A binder to this site on the DUF6916 family protein from Pokkaliibacter had to match several kinds of chemistry at once. Strands rich in serine and threonine offered short polar groups, flexible lysines and an arginine brought positive charge, and only a few hydrophobic side chains were available to bury.

Target sequence: MTIPVDLSIVSHEDFHKVLGNTFVVENTGIECTLTSVSARKPHPDLPRTPFSLTFTSNSKAILPQGTYHLINPDLPDLSIFIVPIKEEQTGIVYQAVFN

Starting antibody Fv: VH: DVQLQESGPSLVKPSQTLSLTCSVTGDSITSDYWSWIRKFPGNRLEYMGYVDYDGDTDYNPSLKSRISITRDTSKNQYYLDLNSVTTEDTATYYCANGNGEYWGQGTLVTVSA VL: DIVLTQSPATLSVTPGNSVSLSCRASQSIGKSVHWYQQKSHESPRLLIKFTSKLESGIPSRFSGSGSGTDFTLSINSVETEDFGMYFCQQLFVDPYTFGGGTKLEIK

Predicted structure:
Amino acid sequence: MTIPVDLSIVSHEDFHKVLGNTFVVENTGIECTLTSVSARKPHPDLPRTPFSLTFTSNSKAILPQGTYHLINPDLPDLSIFIVPIKEEQTGIVYQAVFN
Amino acid sequence: DVQLQESGPSLVKPSQTLSLTCSVTGDSITSDYWSWIRKFPGNRLEYMGYVDYDGDTDYNPSLKSRISITRDTSKNQYYLDLNSVTTEDTATYYCANGNGEYWGQGTLVTVSA
Amino acid sequence: DIVLTQSPATLSVTPGNSVSLSCRASQSIGKSVHWYQQKSHESPRLLIKFTSKLESGIPSRFSGSGSGTDFTLSINSVETEDFGMYFCQQLFVDPYTFGGGTKLEIK
């Protein structure tokens, strides 16, 4: 098990480089694709620009909301809290919010 | 599957408020971001703002003092209010989902005395 | 605001030939560019997401490439139904601005 990366140091910019890429959800047998990055306007009173991600899985199996290790070779291993928000024909859409 | 349709007046007088409705079918408005976009004469597109999954909004700074976007999850609708319009607000107004996969047909709004 | 500069403003082409449309961002935006087609009296139609991901139902003669600041929409063997306006949009940071468009017309 690797040491989790501190999520306070990631920004929406890190994820725009990997849009459309596949992430493995560790220990679940599920893969998902980063399907959006939605960044708010920068605000001087916030430590970083708030943003949200959506991940769309390739499986109809629904992961309960919780923190998962998402693995992509172009990013450090990340522990991300995700919430299922929508069922699609071939998978589930999950949202992750970073404030 | 997902369909969006704009409705509202086609003629608005200067200084009035332009109010439009976007009706969404085939998806819940709590499952996506929902935008208003307008196209001016001369083919220029302007992103106006959005309402997100949680009902939070963000607006183009050029419009922030005049624009309001709201939603009604029970009707599966979201709305545009643009205050204090001038002839420069004459445009075709579109509603669309966050990634631009679905657009309404557009509604031309003319601002004229 | 991020400015997207599309060039050329108008591109004249004989059907069967291939074209490339340019979109340049005023700052690096990763891969966060969508491409739309808009024909007269129609709504914009999404062609390409995230620089290069072809939207479902869009013919494979459309493709996208680029990263950072320079993005290209390519149309291999233009067909008569392809004539119209083409817009790029950045989704890197709000407001999610559009380019000024390229008109694709018959030569």

All structures and binding outcomes described here were computed, not measured. Residues are numbered sequentially along each chain, not by an antibody scheme. Each trial was built on, and compared with, the best design so far, called the parent sequence.

Trial 1 made heavy-chain D27L+D58N, which lowered predicted affinity. The aspartates, in CDR-H1 and CDR-H2, had formed salt bridges with target K86 and K41, respectively, and the variant had no reliable pose. Removing charges that complemented these lysines was a plausible cause, although the substitutions were not tested separately.

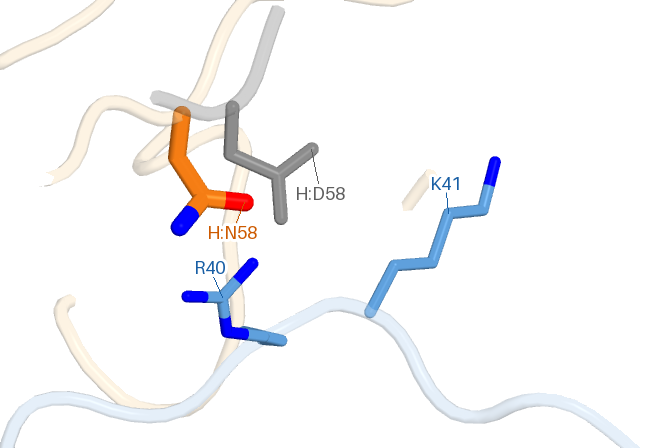
Heavy-chain D58N is shown near target R40 and K41, with the old side chain gray, the new one orange and target residues blue. Each close-up shows one of several predicted models, with close polar atoms joined by dashes; the discussion ignores those that don't recur across predictions.

In trial 2, when light-chain P95T was applied, modelled binding went down. This CDR-L3 proline had only grazed target K41, and the threonine variant could not be placed with confidence. Proline restricts the backbone, so it may have mattered for loop shape.

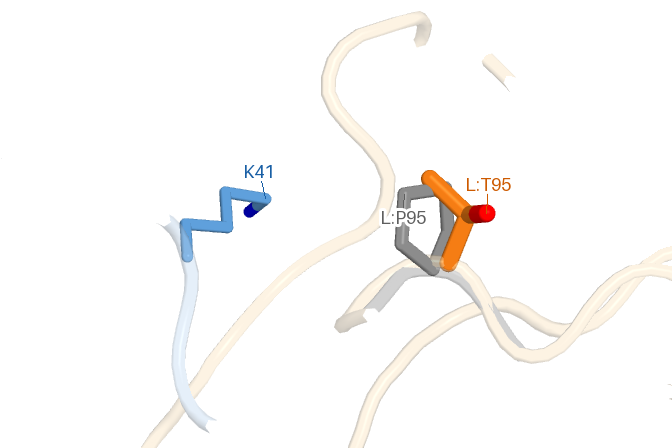
Light-chain P95T is overlaid on the parent pose beside target K41.

In trial 3, light-chain S32G was predicted to be detrimental to binding. The CDR-L1 serine had rested against target H16 and hydrogen-bonded to it. The variant's pose was uncertain, but glycine lacks the side chain for either contact and may also have loosened the loop.

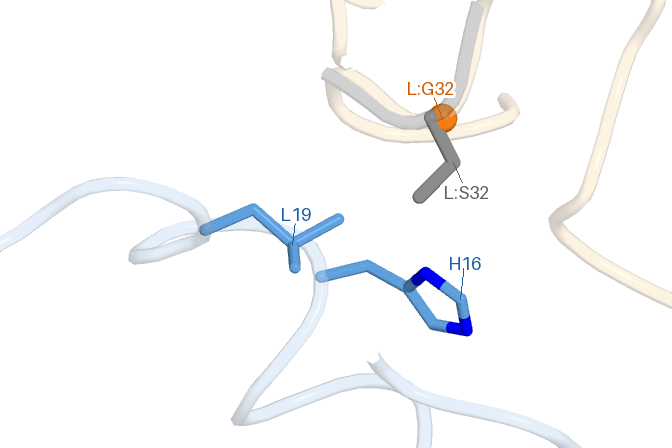
Light-chain S32G is overlaid on the parent pose with target H16 and L19.

Trial 4 was light-chain D94R, and the predicted outcome was a loss of affinity. The CDR-L3 aspartate had lain against target R40 and K41, forming a salt bridge with the latter. No dependable pose emerged for arginine, whose positive charge was probably unwelcome beside these basic residues.

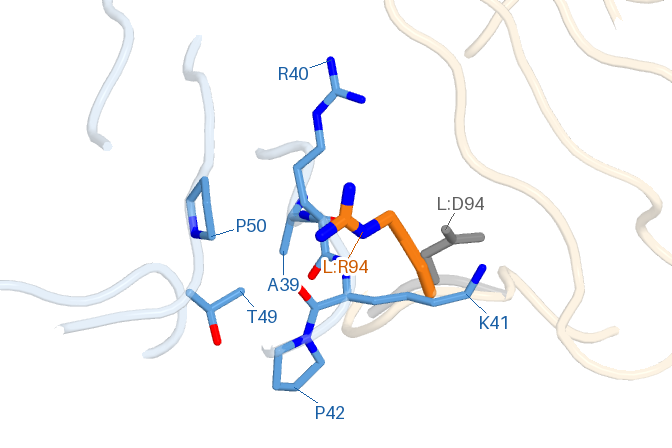
Light-chain D94R is overlaid on the parent pose among target A39, R40, K41, P42, T49 and P50.

The heavy-chain I29V+E101Q variant of trial 5 was expected to bind on par with the parent sequence. Neither position, in CDR-H1 and CDR-H3 respectively, held a steady target contact before or after. The salt bridge from light-chain D94 to target K41 disappeared, suggesting that it was dispensable. The starting design remained the parent sequence.

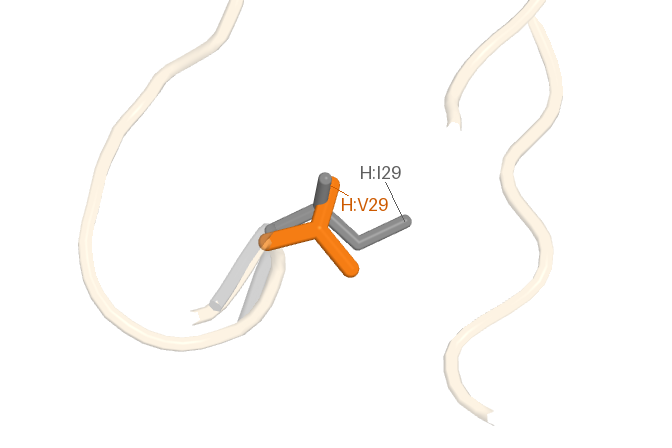
Heavy-chain I29V is shown with no target residue near enough to draw.

Trial 6 made heavy-chain N99H + light-chain P95Q, which reduced computed affinity. The CDR-H3 asparagine had lightly touched target T35 and S36, as the proline had target K41, and the variant had no reliable pose. Such faint contacts explained little, though a second setback on replacing the proline fitted a role in loop shape.

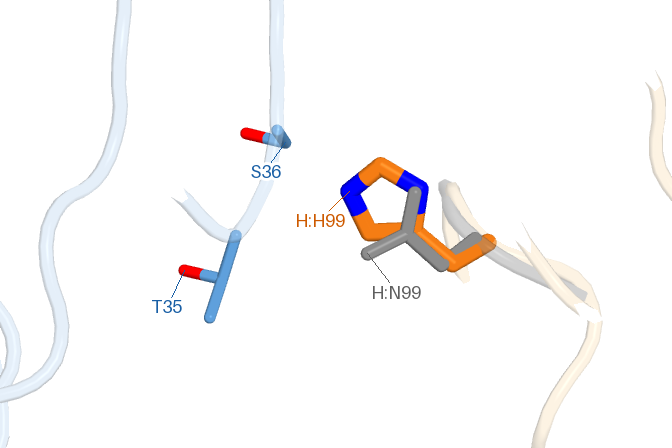
Heavy-chain N99H is overlaid on the parent pose near target T35 and S36.

In trial 7, with heavy-chain Y33F + light-chain Y96E applied, predicted binding fell. The CDR-H1 tyrosine had brushed target S38, while the CDR-L3 tyrosine had hydrogen-bonded to the backbone of target A39. The variant could not be placed confidently, and either lost hydroxyl or the added charge might have been responsible.

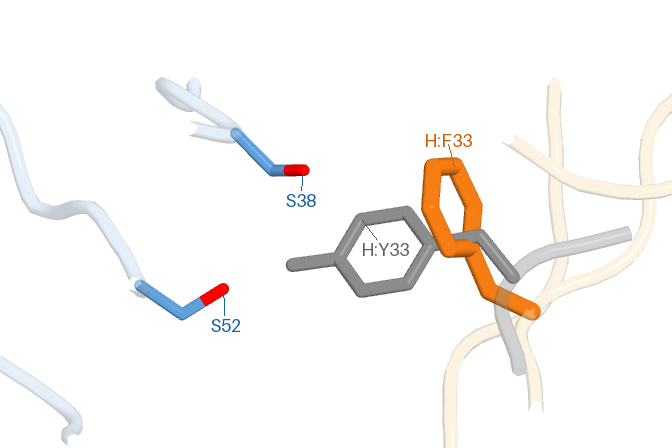
Heavy-chain Y33F is overlaid on the parent pose with target S38 and S52.

In trial 8, heavy-chain S31N was predicted to harm binding. The CDR-H1 serine had packed against target K86, and the asparagine variant's pose was uncertain. The longer amide side chain may have fitted poorly where a compact hydroxyl-bearing one had sat.

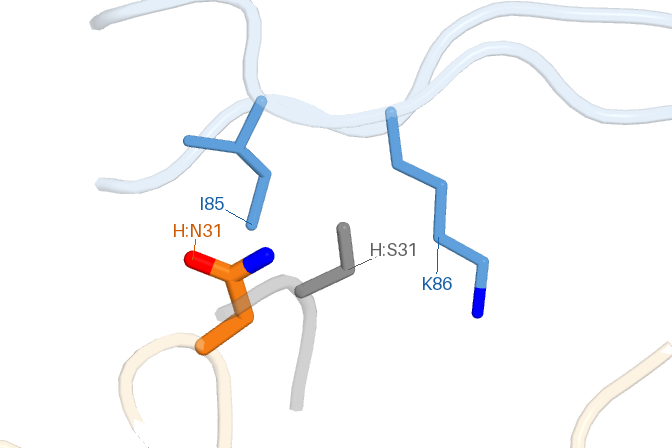
Heavy-chain S31N is shown beside target I85 and K86.

Trial 9 was heavy-chain S31T+Y33K, and the predicted outcome was a gain of affinity. Threonine kept the packing against target K86, and lysine hydrogen-bonded to target S38, which tyrosine had scarcely reached. Elsewhere, light-chain K31 gained a hydrogen bond to target N21, while heavy-chain Y59 and light-chain D94 lost their hold on target K41. A flexible donor may have suited the polar strand better than a rigid ring, but neither substitution was isolated. Both entered the parent sequence.

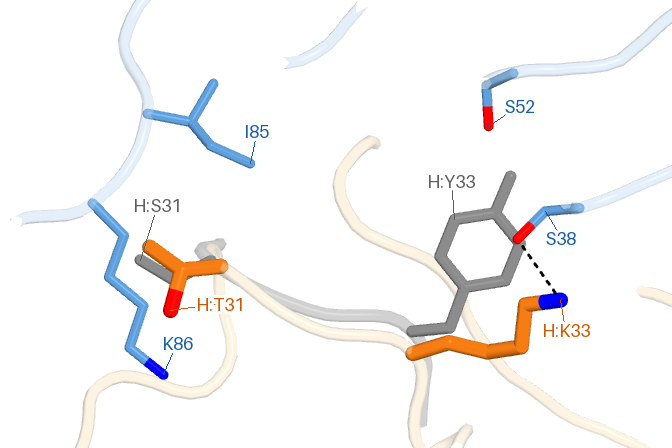
Heavy-chain S31T+Y33K is shown with target S38, S52, I85 and K86.

The heavy-chain Y53L + light-chain F92Y variant of trial 10 was expected to bind more strongly than the parent sequence. In CDR-H2, tyrosine had packed against target T54 and I85, and leucine retained T54. In CDR-L3, the new tyrosine kept the packing and backbone hydrogen bond with target H16 but exchanged H12 and E13 for K17.

The pose shifted: heavy-chain T31 met target I85, heavy-chain D56 met target R40, and heavy-chain K33 hydrogen-bonded to the backbone of target V37. Light-chain K31 lost its bonds to target H16, L19 and N21. The benefit may have come from this overall reseating, and both substitutions were kept.

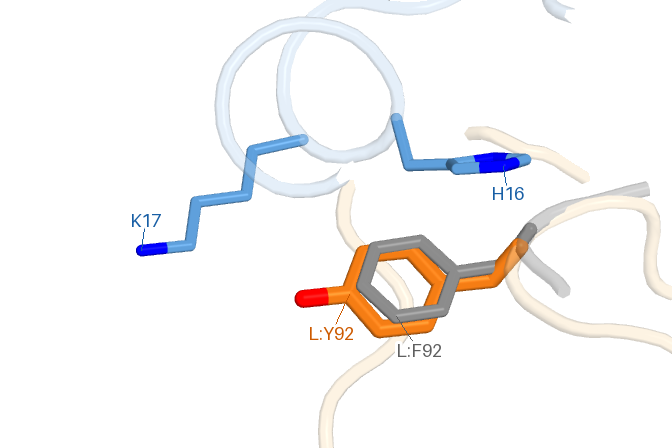
Light-chain F92Y is shown with target H16 and K17, the old binder overlaid on the new pose.

Trial 11 made light-chain G30Y, which raised predicted affinity. Glycine at this CDR-L1 position had made no lasting contact, whereas tyrosine packed against target K17. Heavy-chain D52 also gained a hydrogen bond to target S38. An aromatic ring can cover the hydrocarbon stem of a lysine, which probably contributed here. The substitution was carried forward.

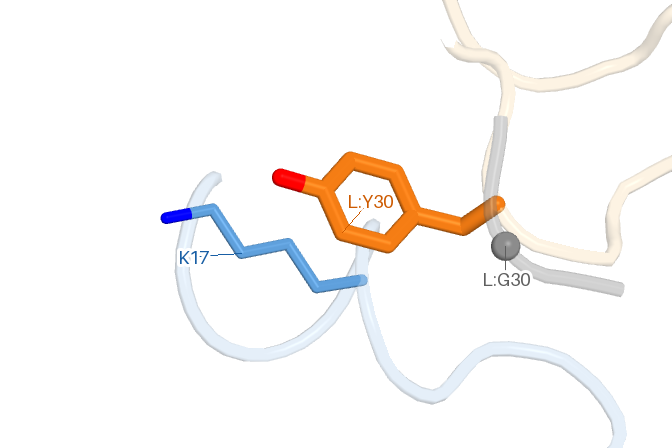
Light-chain G30Y is shown beside target K17.

In trial 12, when heavy-chain D52L + light-chain F50T was applied, modelled binding dropped sharply. The CDR-H2 leucine lay against target R40 in place of the aspartate's hydrogen bond to S38. In CDR-L2, phenylalanine had covered target L19, G20 and T35, but threonine reached only L19. The pose moved, and heavy-chain K33 lost its contacts with target V37 and S38. New bonds to target R40, K41 and L19 apparently did not compensate, and the pair was dropped.

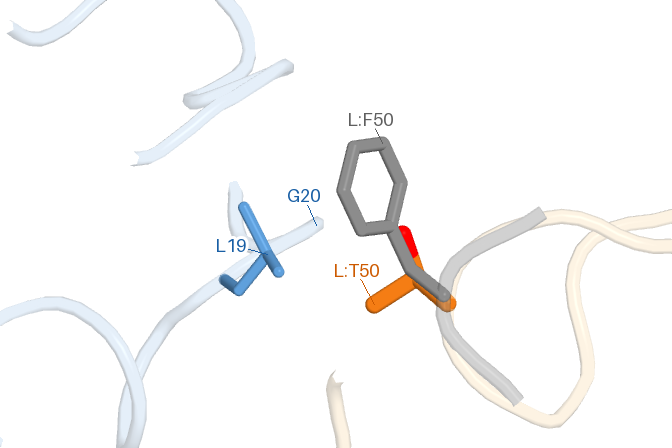
Light-chain F50T is shown with target L19 and G20, the old binder overlaid on the new pose.

In trial 13, heavy-chain L53Y+D54N was predicted to be highly detrimental to binding. The leucine had by then only skimmed target T54, I85 and Q95, while its CDR-H2 neighbour had formed a salt bridge with target R40. No trustworthy pose emerged. Losing the charge was a plausible cause, but the restored tyrosine might also have fitted the shifted interface poorly.

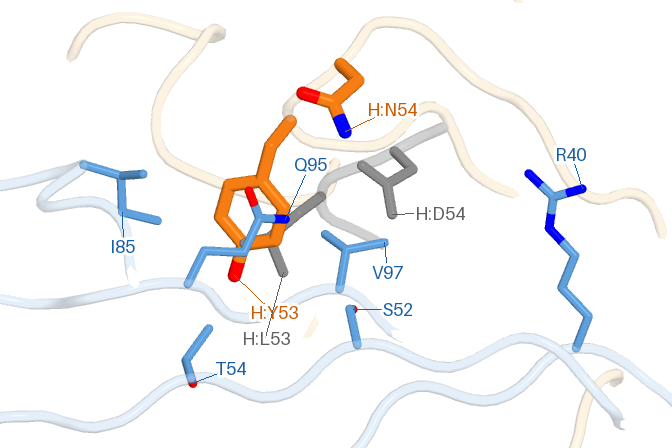
Heavy-chain L53Y+D54N is shown among target R40, S52, T54, I85, Q95 and V97.

Trial 14 was light-chain Y30S+F50Q, and the predicted outcome was a large loss of affinity. Serine hydrogen-bonded to the backbone of target H16 instead of packing against K17. Glutamine still touched target L19 and bonded to the T35 backbone, but lacked the ring's packing against G20 and T35. The pose shifted, and heavy-chain K33 lost its bond to target V37. New polar contacts seemed a poor exchange for aromatic surface.

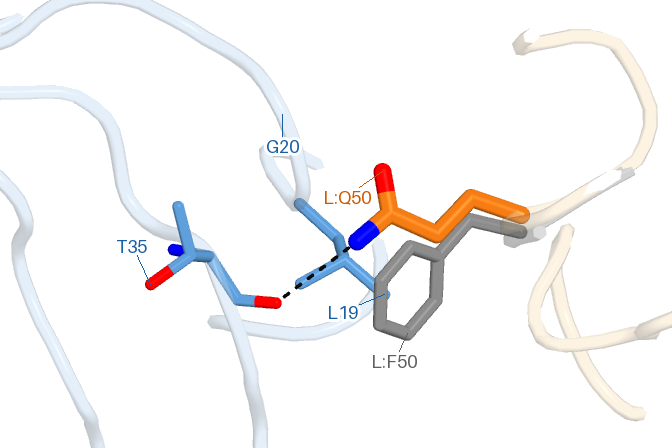
Light-chain F50Q is shown with target L19, G20 and T35, the old binder overlaid on the new pose.

The heavy-chain Y50H + light-chain Y96R variant of trial 15 was expected to bind more tightly than the parent sequence. The CDR-H2 tyrosine had only grazed target S38, and neither the CDR-L3 tyrosine nor the two new residues held a steady contact. Heavy-chain K33 replaced heavy-chain D52 as the hydrogen-bond partner of target S38, but the contacts did not clearly explain the gain. Both substitutions were retained.

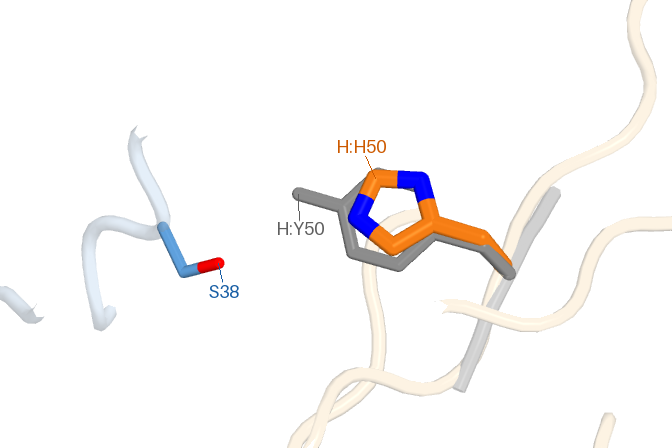
Heavy-chain Y50H is shown near target S38.

Trial 16 made heavy-chain K33Q + light-chain Y92E, which lowered computed affinity. Glutamine kept a hydrogen bond to target S38 but lost the lysine's packing there and its bond to the V37 backbone. Glutamate touched target H16 but, unlike tyrosine, not K17. Either loss could have mattered, and placing an acid near that lysine produced no salt bridge.

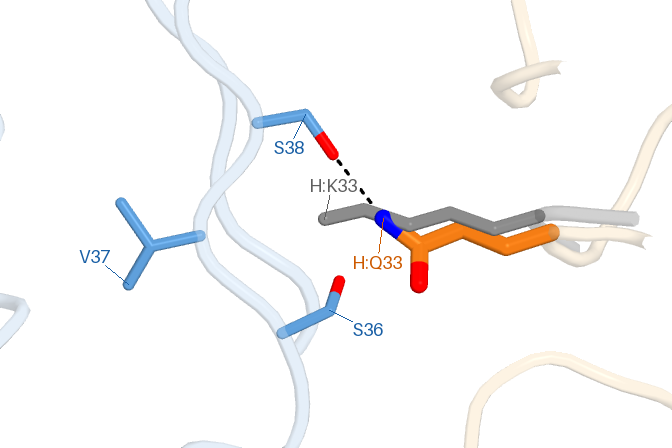
Heavy-chain K33Q is shown with target S36, V37 and S38.

In trial 17, with light-chain Y30A+F50S applied, predicted binding fell steeply. The tyrosine had packed against target K17 and the phenylalanine against target L19, G20 and T35. The variant could not be placed reliably, probably because such small side chains left those surfaces uncovered.

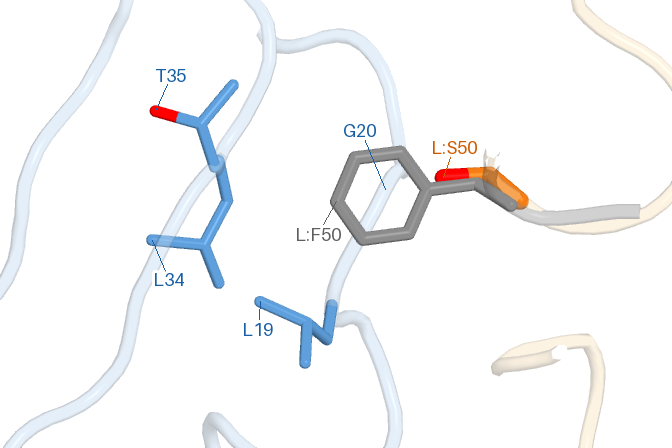
Light-chain F50S is overlaid on the parent pose with target L19, G20, L34 and T35.

The best design came from trial 15. It carried heavy-chain S31T+Y33K+Y50H+Y53L and light-chain G30Y+F92Y+Y96R, had a confidently modelled interface, and was predicted to bind far better than the starting design.

Final sequence: VH: DVQLQESGPSLVKPSQTLSLTCSVTGDSITTDKWSWIRKFPGNRLEYMGHVDLDGDTDYNPSLKSRISITRDTSKNQYYLDLNSVTTEDTATYYCANGNGEYWGQGTLVTVSA VL: DIVLTQSPATLSVTPGNSVSLSCRASQSIYKSVHWYQQKSHESPRLLIKFTSKLESGIPSRFSGSGSGTDFTLSINSVETEDFGMYFCQQLYVDPRTFGGGTKLEIK

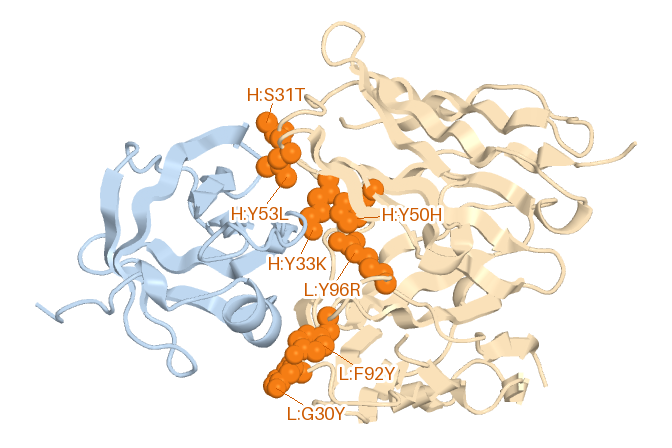
The whole final complex is shown with the target pale blue, the binder pale orange and side chains that differ from the start as orange spheres.

Overall, the predictions favored aromatic side chains in the light chain: Y30 against target K17, Y92 against target H16 and K17, and F50 across target L19, G20 and T35. Of these, only Y30 was tested alone, but every pair that removed F50 fared far worse. Along the target's polar strand, the favored design used hydrogen-bonding side chains, with heavy-chain K33 reaching target V37 and S38 and heavy-chain N99 reaching the target T35 backbone. Compact heavy-chain T31 fitted against target I85 and K86, and heavy-chain L53 against target T54. Acids met the flanking charges, with heavy-chain D27 pairing with target K86 and heavy-chain D56 with target R40.

The predictions disfavored asparagine at heavy-chain 31, glycine at light-chain 32, arginine at light-chain 94 and replacement of light-chain P95. On the evidence of paired substitutions, they also disfavored neutralizing heavy-chain aspartates that faced basic residues and trading the contacting light-chain rings for small or polar side chains.